Student: The target is 2-amino-4-hydroxy-6-hydroxymethyldihydropteridine pyrophosphokinase from Bacteroidales.

Target sequence: MHNVFIAFGTNMGNRRRMIEYALILCSDLIGKVVALSEIRASMPVGYDSDHEYLNGVFHLETRLEPEDILARCMAIERELGRVRTPGAGYEDRPIDLDILFYDDAIISKDNLVIPHPRMHERRFVIEPMNDLAPDFVHPTLKKSMKQLLDELNAN

Starting minibinder: NEEDIDNLLEYKVKSPSGKEINSEDILKEYIKKKGVVPKIVQDQLNVYMDAIKKLIKEELGDDKLENATQSEILKYAMDKGYDIELKPRVRRKR

This is the structural model for those sequences.
């Protein structure tokens, strides 16, 4: 069994329902859902209130290899994209699923980079990761999620 | 024990007939019967989706969900006009 952390973000349609669907699809297609972070709102620059993002992180236990998890994330994104929202706005994808970590693995392939390359700069990732695993050490940066949050707060 | 309950997912389900099920009632009954709190999210999902499946069977008399996955149950319920609301939260003690 492997620990995987998947970031989610959604800014269109019924965003809470997109998260509900994604959670259940991940449980069917990827693995056992251990925990869900607090869900937080953020506003992209220049968007109206209908484009507010909801962000969080899923913690799963899986038997899948990272490339299989990627394929399953892409399949879930496509399935949820088939739920059309009338008057859908600037962003076309109803939900984004990004693999943050797979155990302490370091993977660098054309279509798969783990840990996710710029996650440590993103508050909407680091705050949820602190909900779930504040003591988890980023395998290349050698900093805990807590240390990364402290750095963001000190800017 | 109350700390464990405070960390649970909040689900509400409203059927087309107006019948409502919420997570608080379902989880209290589960805890009473099993003597344990479902701490990990997957165990909570299993309890909720089983309750949704039973509600649909009671209201529609339909055996189509007998071997369905959780995503298939959810999709079928939404197609039949069930309104499912998830209010997930992760609470941290200070």

Tutor: All structures and binding outcomes here are computed predictions, not measurements.

Student: How does L86I+R92F in the binder alter the interaction?

Tutor: The predicted interaction is essentially unaltered. Binder Leu86 packs against target Glu20 and hydrogen-bonds to it through its backbone, whereas isoleucine only grazes it. Binder Phe92 reaches target Ala41, where arginine had no steady partner. Loss and gain may cancel, and the starting design remains our reference.

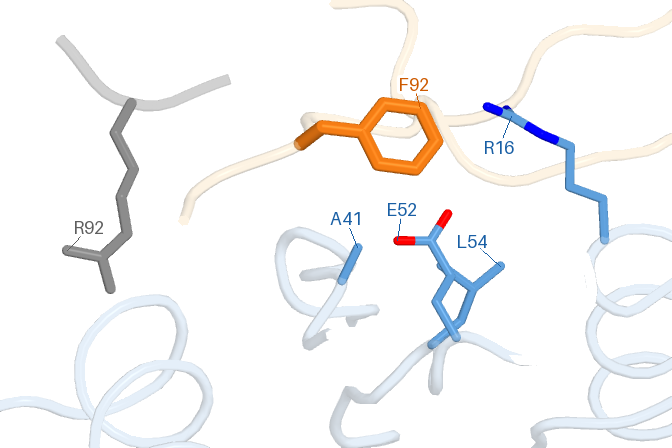
R92F near target Arg16, Ala41, Glu52 and Leu54, with the old binder overlaid on the new pose (old side chain gray, new orange, target blue). Each close-up shows one of several predicted models, with close polar atoms joined by dashes; only those that persist from model to model count as bonds in the text.

Student: Would M49L bind less well than the reference?

Tutor: Yes, less well in the prediction. Both side chains, in the binder's second helix, only brush target Ile24, so the contacts don't explain the drop.

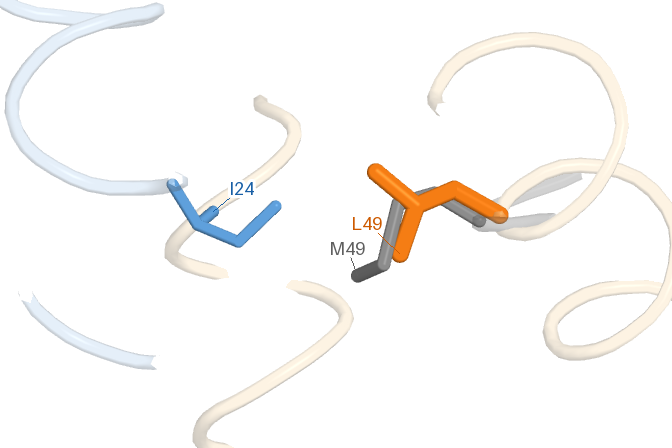
M49L beside target Ile24.

Student: How does M78R affect the favourability of binding?

Tutor: Predicted favourability goes up. In the binder's third helix, Met78 rests on target Tyr21. Arginine instead lies against target Arg17 and forms a salt bridge with target Glu20, which probably outweighs the nearby like charge. This design becomes the reference.

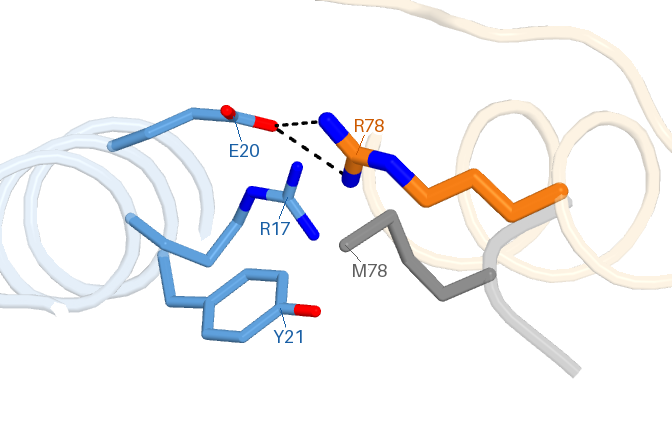
M78R with target Arg17, Glu20 and Tyr21.

Student: Would L8Y+L45E+R92F mature affinity?

Tutor: No, predicted affinity erodes sharply, and no reliable pose emerges. Binder Leu8 and Arg92 have no steady contacts in the reference, but its Leu45 packs against target Ile24. Putting a charge against that hydrophobic side chain is a plausible cause, though it isn't tested alone.

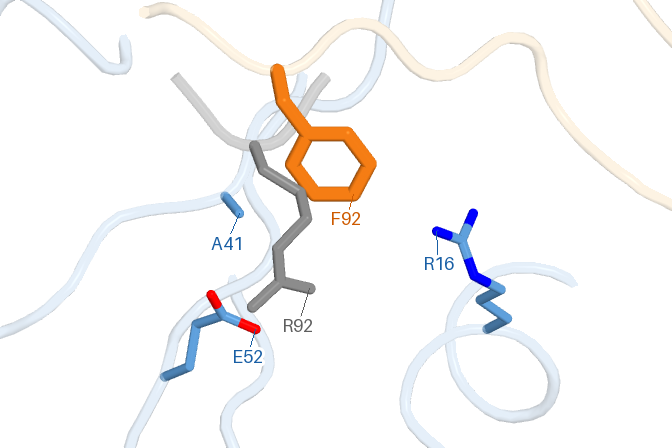
R92F near target Arg16, Ala41 and Glu52.

Student: What does E20V+L74Y+R78F do to the interaction?

Tutor: It enhances the modelled interaction, and the pose shifts. Binder Leu74 packs only on target Ile24, while tyrosine spreads across target Arg17, Glu20, Tyr21 and Ile24, hydrogen-bonding to Arg17 and Glu20. Binder Phe78 gives up the salt bridge but stays against target Arg17 without repelling it. The binder's own position 20 has no steady contact either way. The rings seem the likelier contributors, but all three swaps share the credit and enter the reference.

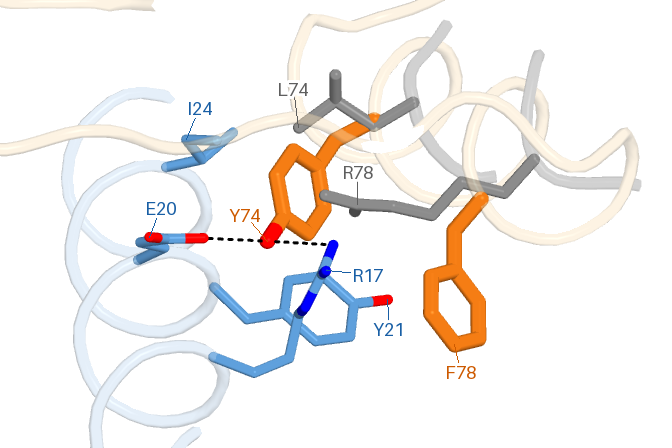
L74Y and R78F with target Arg17, Glu20, Tyr21 and Ile24.

Student: Would Q42L bind less well?

Tutor: Yes, it is predicted to bind far less well. Binder Gln42, in the second helix, packs on target Lys32 and Val33, and its side chain hydrogen-bonds to the Val33 backbone. Leucine keeps the Lys32 contact and the bond between backbones, but loses the side-chain bond and the Val33 packing. This target strand appears to need a polar partner.

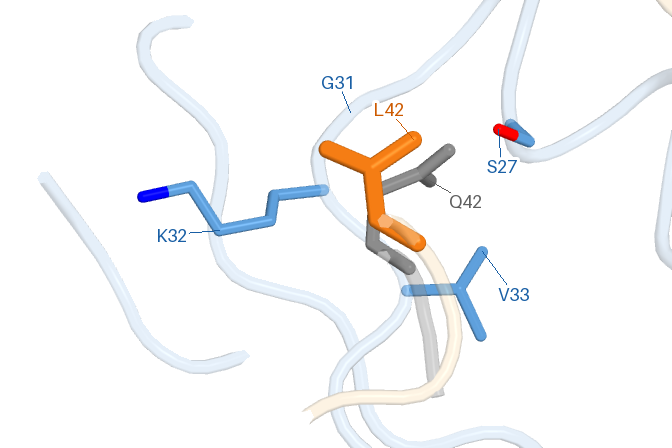
Q42L with target Ser27, Gly31, Lys32 and Val33.

Student: How does favourability respond to T69I?

Tutor: It falls steeply in the prediction, leaving no trustworthy pose. Binder Thr69, in the loop before the third helix, hydrogen-bonds to target Asp28. Isoleucine is also branched but lacks the hydroxyl, so it probably crowds the carboxylate while offering it no bond.

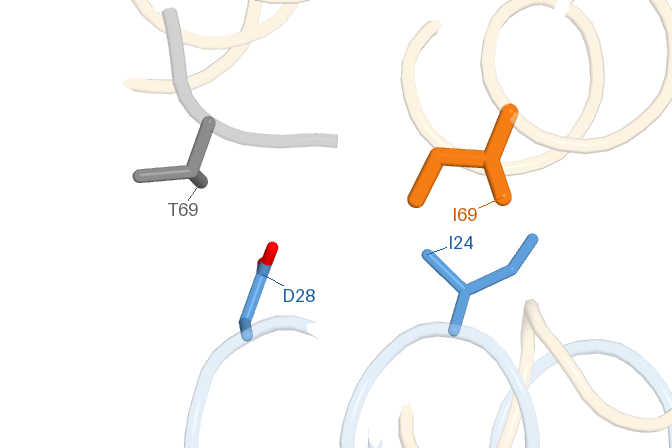
T69I near target Ile24 and Asp28, with the variant overlaid on the earlier design's pose.

Student: Is K64S an affinity-maturing swap?

Tutor: No, computed affinity stays flat. Neither lysine nor serine in this binder loop engages the target steadily, so we keep the reference.

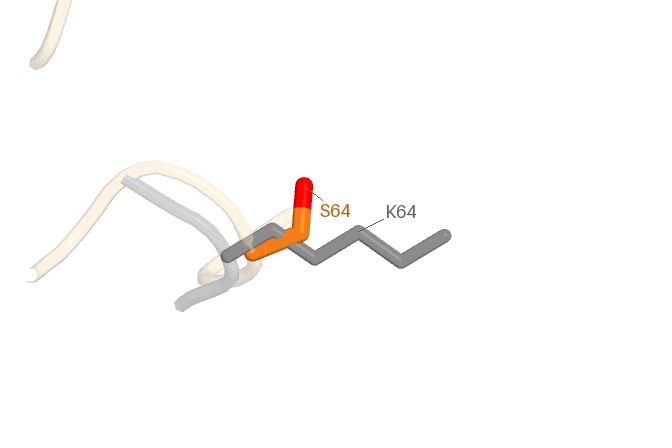
K64S, with no target residue close enough to draw.

Student: How does L9T+F78D change the interaction?

Tutor: The predicted interaction is greatly diminished. Binder Leu9, in the first strand, packs against target Leu23, and the smaller, polar threonine loses that contact. Binder Asp78 still touches target Arg17 and adds a salt bridge, but that doesn't rescue the design. Either the missing leucine or the missing ring could be responsible.

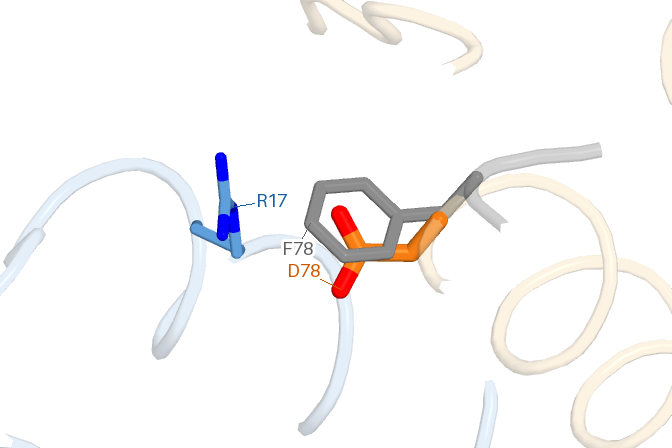
F78D beside target Arg17.

Student: Would F78K bind less well than the reference?

Tutor: Yes, the model has it binding less well. Lysine brings a positive charge near target Arg17 without phenylalanine's packing, and binder Tyr74 also loses its packing there. The earlier arginine carried the same charge, but it packed on target Arg17 and bridged to target Glu20. Lysine does neither, so its repulsion probably goes uncompensated.

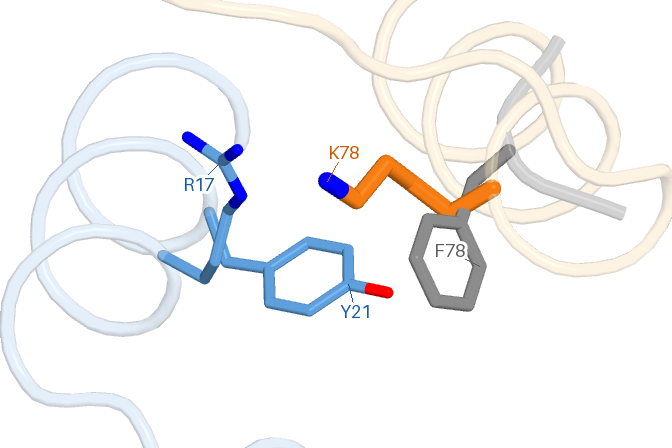
F78K with target Arg17 and Tyr21.

Student: What happens to favourability with K87Q?

Tutor: It is predicted to be about the same. Both residues, in the binder's third strand, only skim target Arg16, so removing the charge seems to matter little. The reference stands.

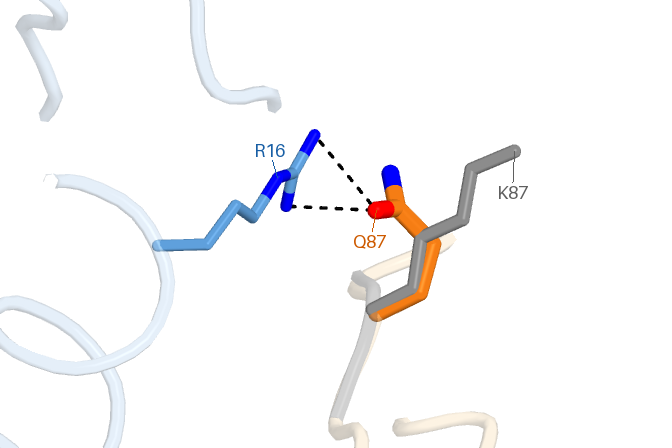
K87Q beside target Arg16.

Student: Would Y11F+K33E count as affinity-maturing?

Tutor: Yes, predicted affinity improves. Neither position, in the binder's first strand and first helix respectively, contacts the target steadily before or after. Elsewhere, binder Asn7 and Val90 actually lose hydrogen bonds, so the contacts don't account for the gain. Both swaps join the reference.

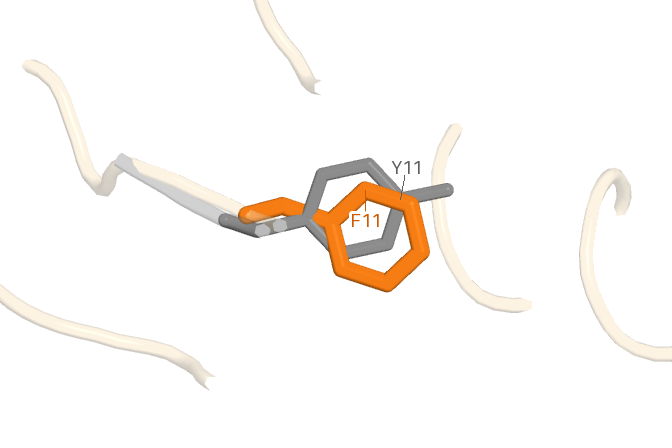
Y11F, with no target residue close enough to draw.

Student: How does L9F+V41F alter the interaction?

Tutor: It greatly weakens the modelled interaction. Binder Phe9 packs on target Leu23, as leucine does. Binder Val41, in the second helix, sits against target Val33, Val34 and Ala35, with backbone hydrogen bonds to both valines. Phenylalanine extends the packing to target Leu36 but loses those bonds. Its bulk may hold the backbones apart, though L9F could also contribute.

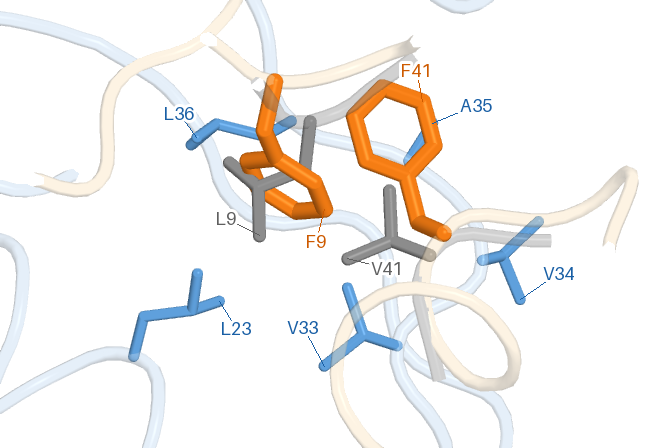
V41F and L9F with target Leu23, Val33, Val34, Ala35 and Leu36.

Student: Would I40T+V41L bind less well?

Tutor: Yes, it is expected to bind less well. Threonine loses the packing of binder loop residue Ile40 on target Val34. Binder Leu41 reaches target Leu36 but, like phenylalanine, forfeits the backbone bonds. Either loss could explain the decline.

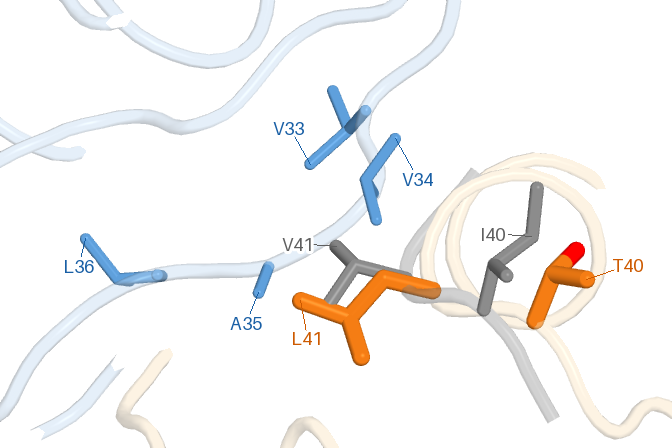
V41L and I40T with target Val33, Val34, Ala35 and Leu36.

Student: How is favourability affected by Y74F+E85M+L86I?

Tutor: Computed favourability goes down. Binder Phe74 keeps tyrosine's packing and adds target Arg17, but cannot hydrogen-bond to target Glu20. Binder Ile86 keeps its Glu20 contacts while losing target Ile24, and binder position 85 only grazes that glutamate either way. The missing hydroxyl is a reasonable suspect, but the swaps aren't separated.

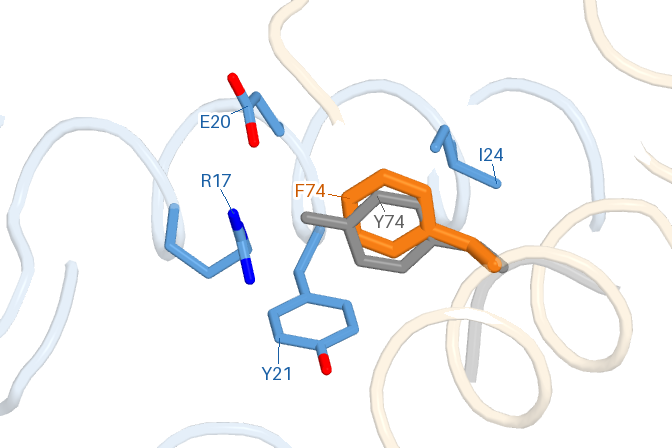
Y74F with target Arg17, Glu20, Tyr21 and Ile24.

Student: Would N7F+V41L mature affinity?

Tutor: No, predicted affinity erodes severely. Binder loop residue Asn7 rests against target Ala35, whereas phenylalanine finds no steady partner. Binder Leu41 again loses the backbone bonds, and its neighbours Ile40 and Gln42 lose packing on target Val34 and Val33 respectively. Every design enlarging position 41 fares worse, although each carries another swap too.

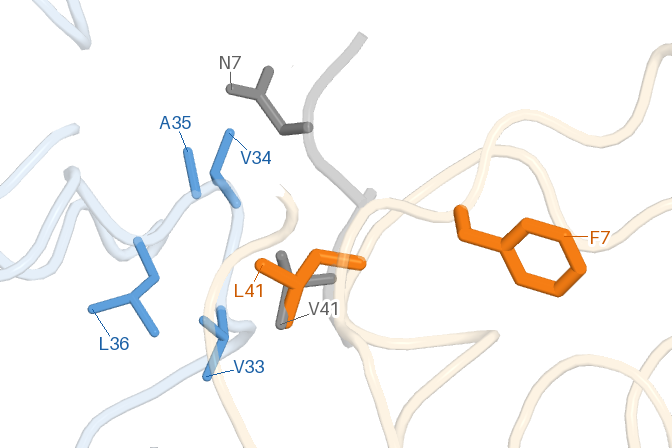
V41L and N7F with target Val33, Val34, Ala35 and Leu36.

Student: Which design is best overall?

Tutor: The reference carrying Y11F, E20V, K33E, L74Y and M78F relative to the start. It is predicted to bind far better than the starting design, with a confidently modelled interface.

Final sequence: NEEDIDNLLEFKVKSPSGKVINSEDILKEYIKEKGVVPKIVQDQLNVYMDAIKKLIKEELGDDKLENATQSEIYKYAFDKGYDIELKPRVRRKR

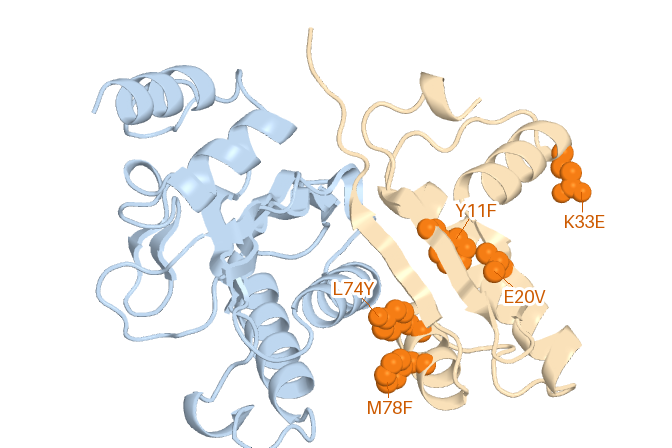
The final complex, with the target pale blue, the binder pale orange and side chains that differ from the start as orange spheres.

Student: So what does this target want from a binder?

Tutor: Along the target strand from Lys32 to Ala35, the predictions favor close backbone pairing. That appears to call for a compact valine at binder position 41 and a hydrogen-bonding glutamine at 42, supported by Ile40 and Asn7.

At target Ser27 and Asp28, they favor polar partners: binder Thr69, Gln70 and Ser71.

On the target helix from Arg17 to Ile24, they favor aromatic packing, with binder Tyr74 also offering its hydroxyl to target Glu20 and binder Phe78 lying against target Arg17. Hydrophobic contacts complete the interface, with binder Leu9 on target Leu23, binder Leu86 on target Glu20 and Ile24, and binder Pro88 along target Leu36 to Ile39.

The single swaps argue against hydrophobic replacements at binder positions 42 and 69, lysine at 78 and leucine at 49. Combined swaps suggest, less firmly, avoiding extra bulk at 41, a charge at 45, and trading hydrophobic packing at 9 or 40 for threonine.